# Shaping a minibinder against a universal stress family protein

A phenylalanine on an accessible strand of the target, a universal stress family protein from Peptostreptococcus, offers a binder both an aromatic ring to pack against and a backbone to pair with. Here a 79-residue minibinder is varied around that site. All structures and binding outcomes described are computational predictions, not measurements.

Target sequence: MTTKKILVPIDGTERSMHSLNFIKENYSPDKVELHIINVKELVFIDGISMSDEIKTSEKNGRELLDKARDVVSEFKTDASFTFGYAGDEIVRHAEELGIDIIVMTKSTKKGLTRIIGSCTAYVLKHAKCTLVIIPE

Starting binder sequence: QSREERRRELIERLAELLRDDLRELREAGIPLEIRLGFDSPTGRLIVTLRADLAGLSPEQAARFDALQPRVQEKAARIQ

Modelled complex:
Amino acid sequence: MTTKKILVPIDGTERSMHSLNFIKENYSPDKVELHIINVKELVFIDGISMSDEIKTSEKNGRELLDKARDVVSEFKTDASFTFGYAGDEIVRHAEELGIDIIVMTKSTKKGLTRIIGSCTAYVLKHAKCTLVIIPE
Amino acid sequence: QSREERRRELIERLAELLRDDLRELREAGIPLEIRLGFDSPTGRLIVTLRADLAGLSPEQAARFDALQPRVQEKAARIQ
Repeated sequence: MTTKKILVPIDGTERSMHSLNFIKENYSPDKVELHIINVKELVFIDGISMSDEIKTSEKNGRELLDKARDVVSEFKTDASFTFGYAGDEIVRHAEELGIDIIVMTKSTKKGLTRIIGSCTAYVLKHAKCTLVIIPE
Repeated sequence: QSREERRRELIERLAELLRDDLRELREAGIPLEIRLGFDSPTGRLIVTLRADLAGLSPEQAARFDALQPRVQEKAARIQ
């Protein structure tokens, strides 16, 4: 029995959860295992304690991953949280875990225009496995 | 010690080492963004400082420029 490994990056936006819905609609639980990751890019802005931001980021990441696992509870899942650059960590995790497919939403987070899409572009350029990009 | 625990410890140590530097920039009115990441092959902590340079006075820009090497030195020191 060959089980496909799917890496599912999520970032706390409702849109990133659409990847999980796509998986539920398109894959059978007995044929895949899901590796759900949350990568926190740490950005500190004046007036915010770095120590508090680290703790809050970890707590929020764990809660997000718990929620994501509940959404796809019929699947075999693994979840991990890490700090780092999102695109880089996604590619690294895909290589380390032997991921067959990365399923992610296109980055459309509002903010500085230059940031929108940079994670998706990086993963597209560097990933060595199948990449599925969910629009929106 | 796991990789994530080691990364958390490095971030916390850097935050402590930079506390006074960041206070100086805050008191100088420099809106600063600090981005932290890790180089995947080496595991090294990478620090990027950003500011809206167009909004800085010459004195503020000079202080920002002086901070850059100090931050990089401190990041290297803890690794």

In the starting design, binder I34 and L36 in the first strand form backbone hydrogen bonds with target F44 and L42. The binder's first helix lays I11 and A15 on a nonpolar surface made of target L42, M50, I54 and F83, while its charged residues reach the polar rim. Each variant is compared with the current lead, initially this design.

## Variant 1: R8Q and E12W

With R8Q and E12W in the first helix, the design ranks lower and is set aside. Binder R8 originally rests against target I54 and forms a salt bridge with E58, whereas binder E12 only grazes I54. The variant has no reliably predicted pose. Losing the positive charge or adding a bulky indole could each be responsible.

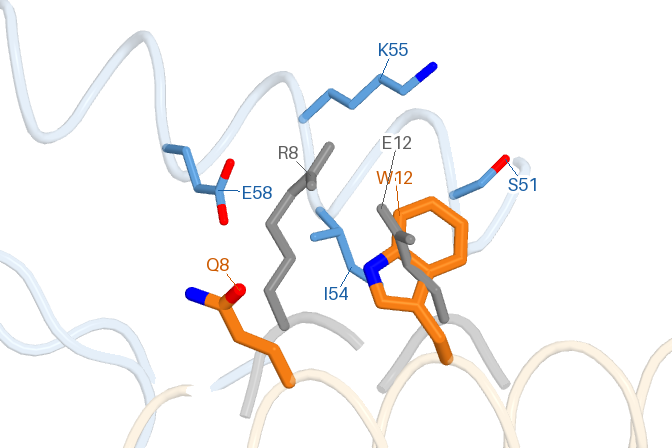
R8Q and E12W near target S51, I54, K55 and E58, with old side chains in gray, new ones in orange and target residues in blue. Each close-up shows one of several predicted models, with close polar atoms joined by dashes; the text goes by what most predictions agree on, which may be fewer bonds.

## Variant 2: L22A

The first-helix replacement L22A leaves computed binding about the same. Leucine only brushes target M50; alanine lies against target F44, and binder I46 gains contact with target Y85. A large side chain appears dispensable here, but the starting design remains the current lead.

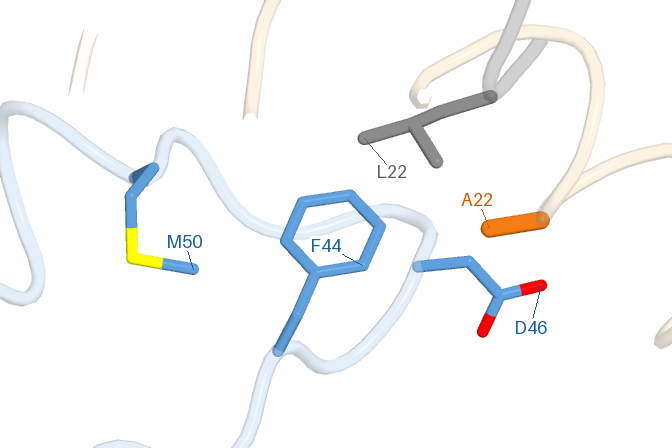
L22A beside target F44, D46 and M50.

## Variant 3: R26K

R26K, also in the first helix, ranks about level with the current lead and is not adopted. Arginine forms a salt bridge with target D46, which the shorter lysine scarcely reaches. That ion pair seems to contribute little in this setting.

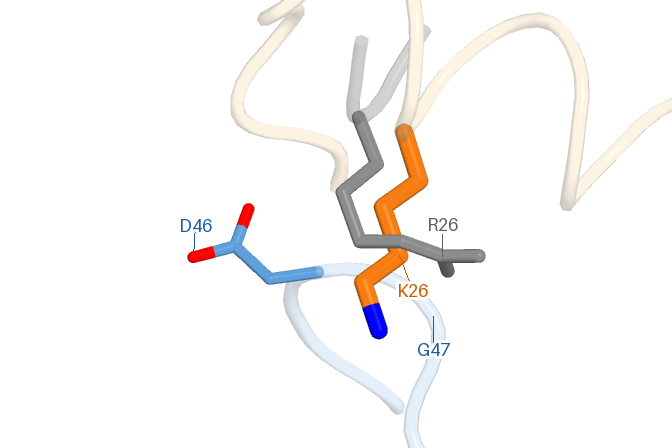
R26K beside target D46 and G47.

## Variant 4: I11N, R35F, G37V and S40K

Combining I11N, R35F, G37V and S40K weakens the modelled interaction, so none is kept. In the current lead, I11 nestles among target L42, I54 and F83. On the binder strand, R35 lies against target V43 and G37 skirts G84 and Y85, while loop residue S40 hydrogen-bonds through its backbone to target D88 and R92. The variant cannot be placed with confidence. A polar asparagine in a nonpolar patch is one plausible cost among several.

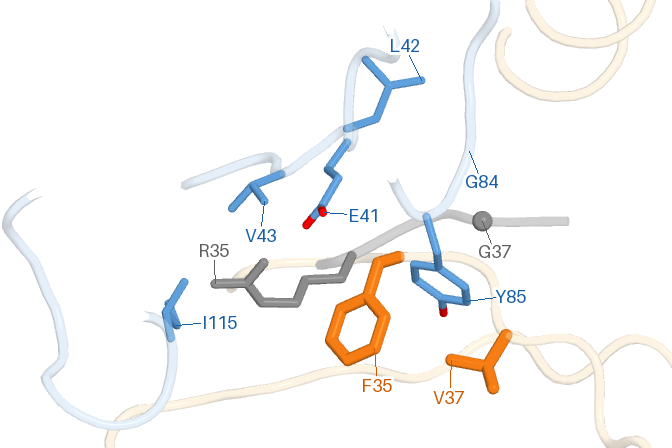
R35F and G37V, with the variant laid onto the earlier design's pose, near target E41, V43, G84 and Y85.

## Variant 5: R7K

R7K ranks higher, and this variant becomes the current lead. From the first helix, lysine keeps arginine's hydrogen bond to target T82 and salt bridge with E89, and still lies near the like charge of R92. It adds a hydrogen bond to the target F83 backbone, suggesting that its compact ammonium group fits this polar niche better. The gain comes even though binder R3 loses its salt bridge with target E96 and binder E4 approaches the like-charged target E89.

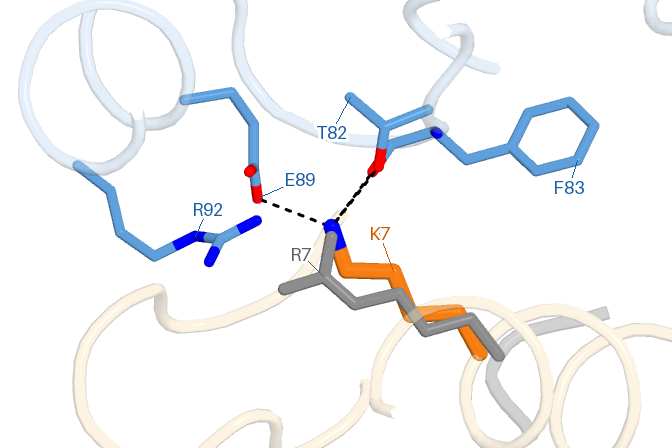
R7K among target T82, F83, E89 and R92.

## Variant 6: E4V, K7W, L18R and L36F

Computed binding drops sharply with E4V, K7W, L18R and L36F, which are discarded. Valine cannot reproduce binder E4's polar bonds to target T82 and R92, nor can tryptophan supply K7's salt bridge. Binder L18 has no persistent target contact, so a charge there might instead disturb the binder's fold, while L36F enlarges a side chain facing target L42 and F44. No dependable pose emerges to help separate these possibilities.

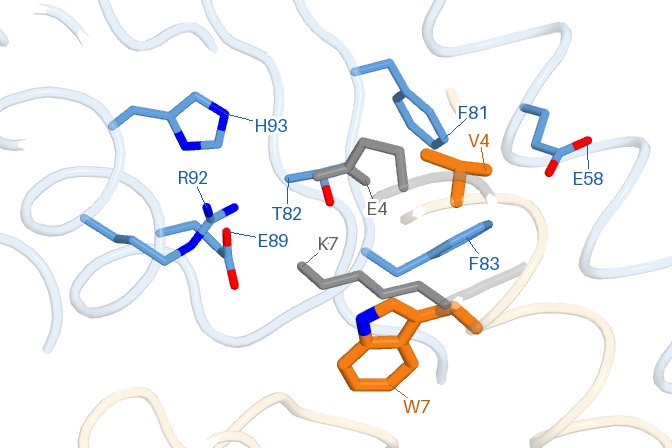
E4V and K7W near target T82, F83, E89 and R92.

## Variant 7: L36F and F38Y

The strand replacements L36F and F38Y score below the current lead, which stands. Beforehand, binder L36 contacts target L42 and F44, and binder F38 meets target F83; afterward, the pose is uncertain. L36F also appears in variant 6, hinting that a rigid ring fits poorly there, although the tyrosine hydroxyl could be a liability too.

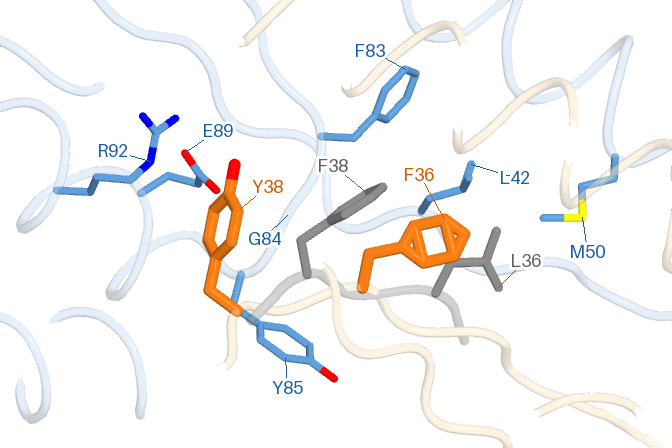
L36F and F38Y near target L42, M50, F83 and Y85.

## Variant 8: G37I

On its own, G37I is expected to reduce affinity and is not retained. This glycine adjoins the paired stretch of the binder strand and lightly touches target Y85. Isoleucine yields no trustworthy pose. Its branched side chain may crowd the target, or the strand may need glycine's flexibility, and either effect could also apply to valine in variant 4.

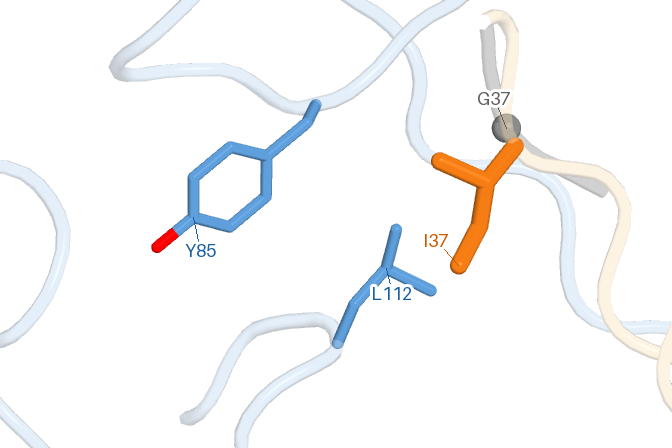
G37I beside target Y85 and L112.

## Variant 9: R26Y and L36S

The variant carrying R26Y and L36S ranks lower and is dropped. In the current lead, R26 only skims target D46 and G47, whereas L36 sits against target L42 and F44. Small, polar serine would probably cover that nonpolar pair poorly, but the new arrangement is unresolved and tyrosine may share the blame.

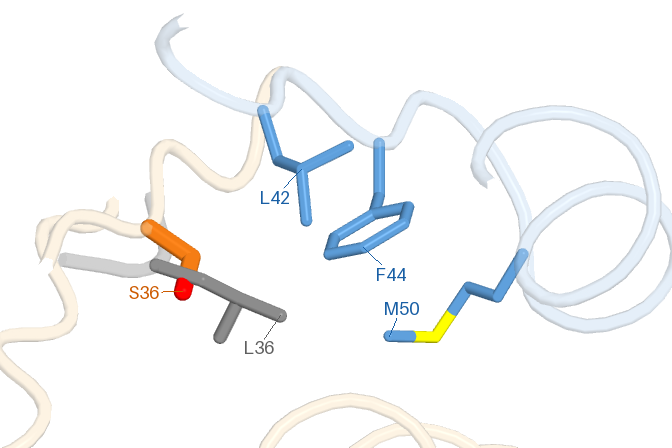
L36S beside target L42, F44 and M50.

## Variant 10: K7R and I78V

Computed binding goes down with K7R and I78V, leaving the current lead in place. K7R removes the lysine that bonds to the target F83 backbone, while binder I78, in the second helix, has no lasting contact with the target. The new contacts cannot be assigned reliably. The result agrees with the preference for lysine in variant 5, though an indirect effect of I78V remains possible.

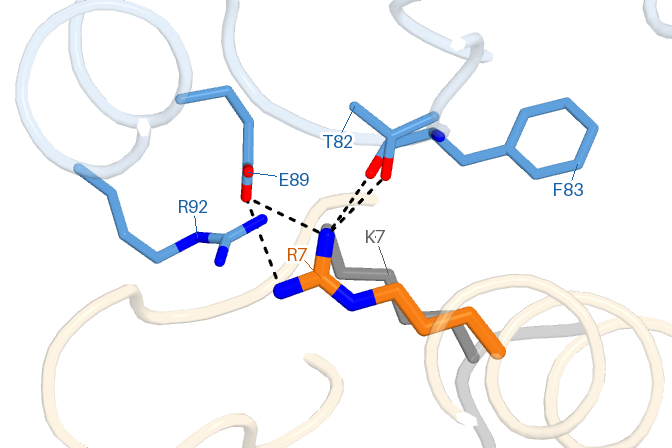
K7R among target T82, F83, E89 and R92.

## Variant 11: L36G and G37Y

Together, L36G and G37Y score far below the current lead and are rejected. The first strips away the side chain covering target L42 and F44; the second puts a large ring where glycine approaches target Y85. Lost packing and crowding are both reasonable inferences, although there is no credible pose to check them against.

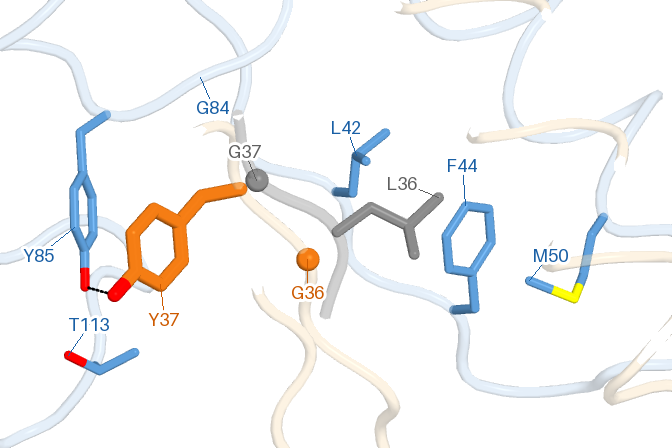
L36G and G37Y near target L42, F44, M50, G84 and Y85.

## Variant 12: E12L, L22A, P31T and L36M

The modelled interaction gets much stronger with E12L, L22A, P31T and L36M, and all four enter the current lead. Where glutamate only grazed target I54, binder L12 packs against S51, I54 and K55. Binder M36 preserves the backbone bond to target L42 and the packing on L42 and F44, as suits a flexible nonpolar chain. Position 22 trades target M50 for G47, and T31 in the loop makes a new, faint contact with target I45 and D46.

Elsewhere, binder R26, E33 and I34 gain contact with target I48, I45 and M50 respectively, while binder F38 loosens from target F83. Extending the helix's nonpolar face with L12 is an attractive explanation, but no single replacement can be credited.

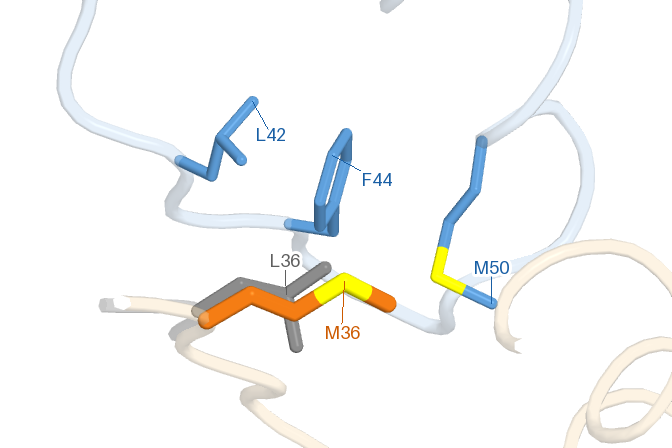
L36M beside target L42, F44 and M50.

## Variant 13: F38L and S40E

F38L with S40E ranks far lower, and neither is carried forward. In the current lead, F38 lightly touches target F83, G84, Y85 and D88, and S40 hydrogen-bonds to D88. The variant's placement is uncertain. Glutamate might be repelled by the acidic D88, and losing the aromatic ring might unsettle the binder strand.

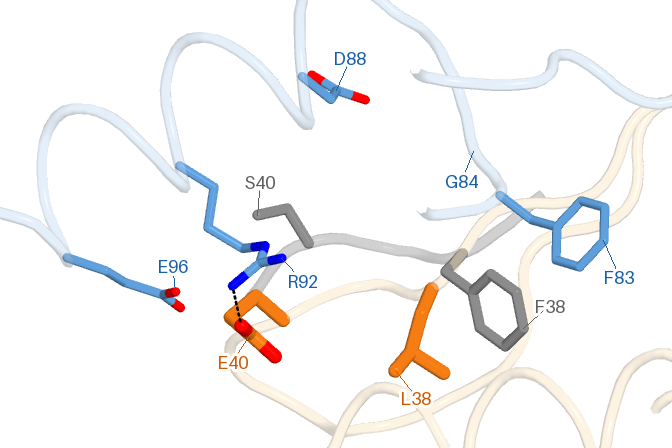
F38L and S40E near target F83, G84, D88, R92 and E96.

## Variant 14: I11F and L12S

The neighboring helix replacements I11F and L12S are expected to reduce affinity greatly and are not kept. Phenylalanine still meets target L42 and I54 but loses isoleucine's contact with F83. Serine merely brushes target M50 and I54, giving up leucine's broader packing. Binder R8, A22 and R26 also change packing partners, which suggests that the reshaped helix face seats differently.

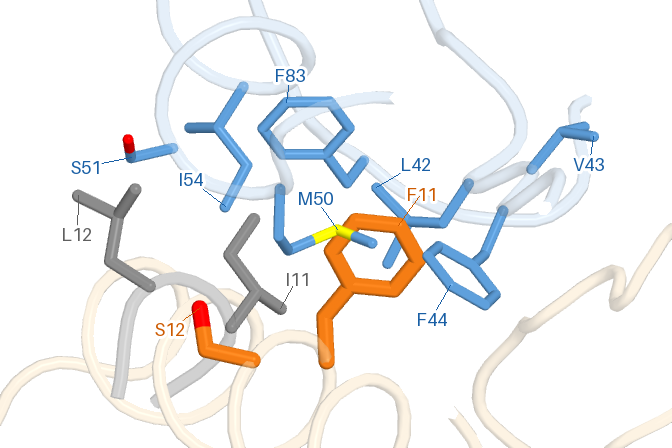
I11F and L12S near target L42, M50, S51, I54 and F83.

## Variant 15: R26K and L32T

Computed binding goes up with R26K and L32T, making this variant the current lead. Binder K26 keeps arginine's contact with target I48 and adds a salt bridge with D46. In the loop, T32 retains the backbone pairing with target D46 and adds another hydrogen bond from its backbone to that residue, although binder I34 no longer packs against target F44.

Better polar pairing around the aspartate plausibly explains the gain. R26K alone is neutral in variant 3, but the binder has since changed, so the credit cannot simply pass to threonine.

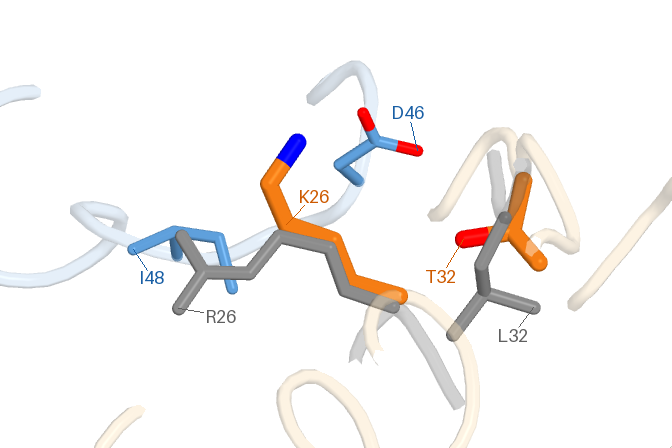
R26K and L32T beside target D46 and I48.

## Variant 16: K7Y

K7Y scores below the current lead, so lysine stays. Tyrosine makes only glancing contact with target T82, F83 and E89, forfeiting lysine's hydrogen bonds and salt bridge, and binder E4 also loses its bond to T82. New packing by binder R8 on target F83 and by I34 on target F44 evidently does not compensate. The niche appears to suit a slender cation better than a neutral ring.

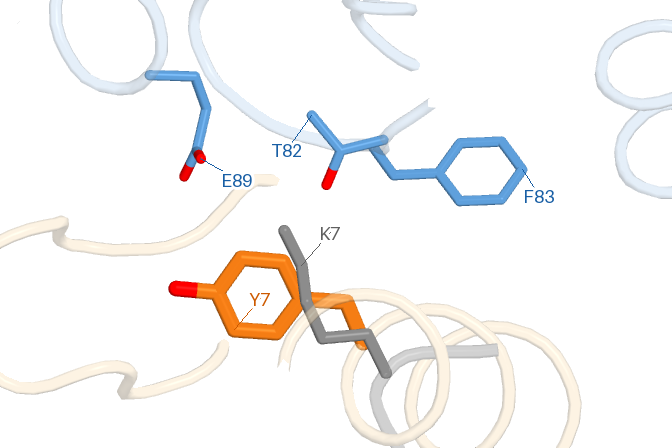
K7Y beside target T82, F83 and E89.

## Variant 17: R8K, L12E, T32K and S40N

With R8K, L12E, T32K and S40N, the modelled interaction becomes much weaker, and the current lead is unchanged. Binder K8 preserves the salt bridge with target E58, but E12 hardly reaches target S51 and I54. Binder K32 loses the hydrogen bonds to target D46 and only grazes F44, while N40 gives up serine's faint contact with target D88 and R92.

The pose also shifts, with packing lost at target I45, G47 and I48 despite some new contacts elsewhere. Positions 12 and 32 are the likeliest causes, though neither is isolated.

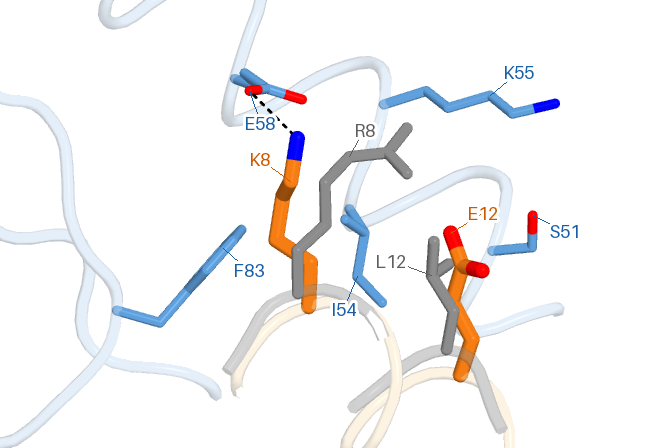
R8K and L12E near target S51, I54, K55, E58 and F83.

## Variant 18: R19K and S40T

R19K and S40T leave the ranking essentially unchanged and are not adopted. Neither arginine nor lysine at helix position 19 holds a steady contact with the target. Threonine packs against target R92, which serine only skims, but this brings no evident benefit.

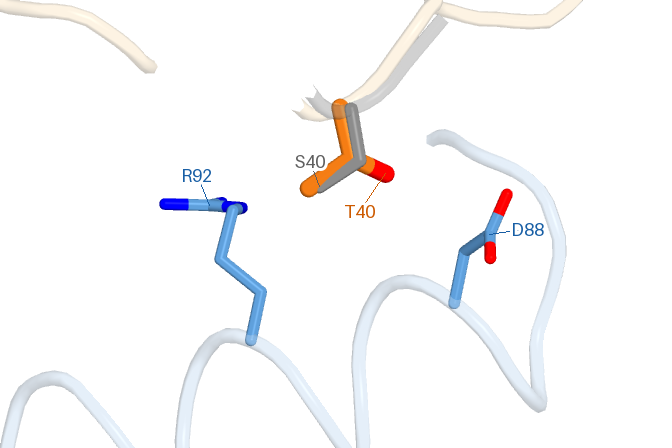
S40T beside target D88 and R92.

## The resulting design

The best design overall is variant 15, which ranks far above the start and has a confidently predicted interface. It carries R7K, E12L, L22A, R26K, P31T, L32T and L36M.

Final binder sequence: QSREERKRELILRLAELLRDDARELKEAGITTEIRMGFDSPTGRLIVTLRADLAGLSPEQAARFDALQPRVQEKAARIQ

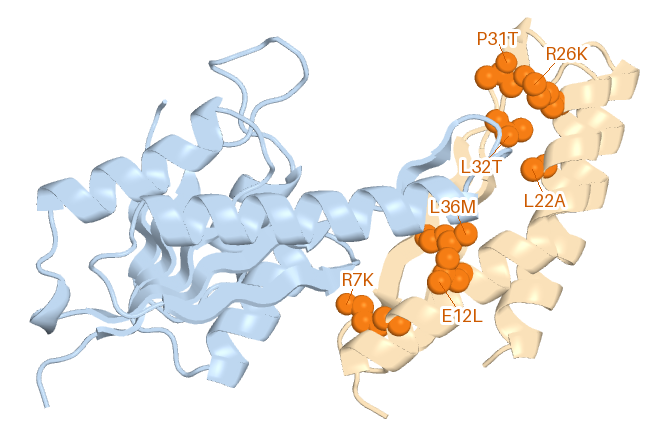
The whole final complex, with the target in pale blue, the binder in pale orange and side chains that differ from the start as orange spheres.

## What this target wants from a binder

The predictions favor backbone pairing from binder positions 32, 34 and 36 to target D46, F44 and L42. Position 36 suits methionine or leucine, and position 37 is best left as glycine. Alongside, they favor a helix with aliphatic I11 and L12 covering the surface around target I54, while alanine suffices at 22.

At the polar rim, the clearest preference is for lysine at binder position 7, facing target T82, F83 and E89. The highest-ranked design also keeps a positive charge at 8 for target E58 and combines K26 with T32 around target D46.

The predictions directly disfavor tyrosine at 7 and isoleucine at 37. With less certainty, because the replacements come in groups, they argue against phenylalanine or asparagine at 11, serine, glutamate or tryptophan at 12, lysine at 32, aromatic or very small residues at 36, replacing F38, and an acidic side chain at 40.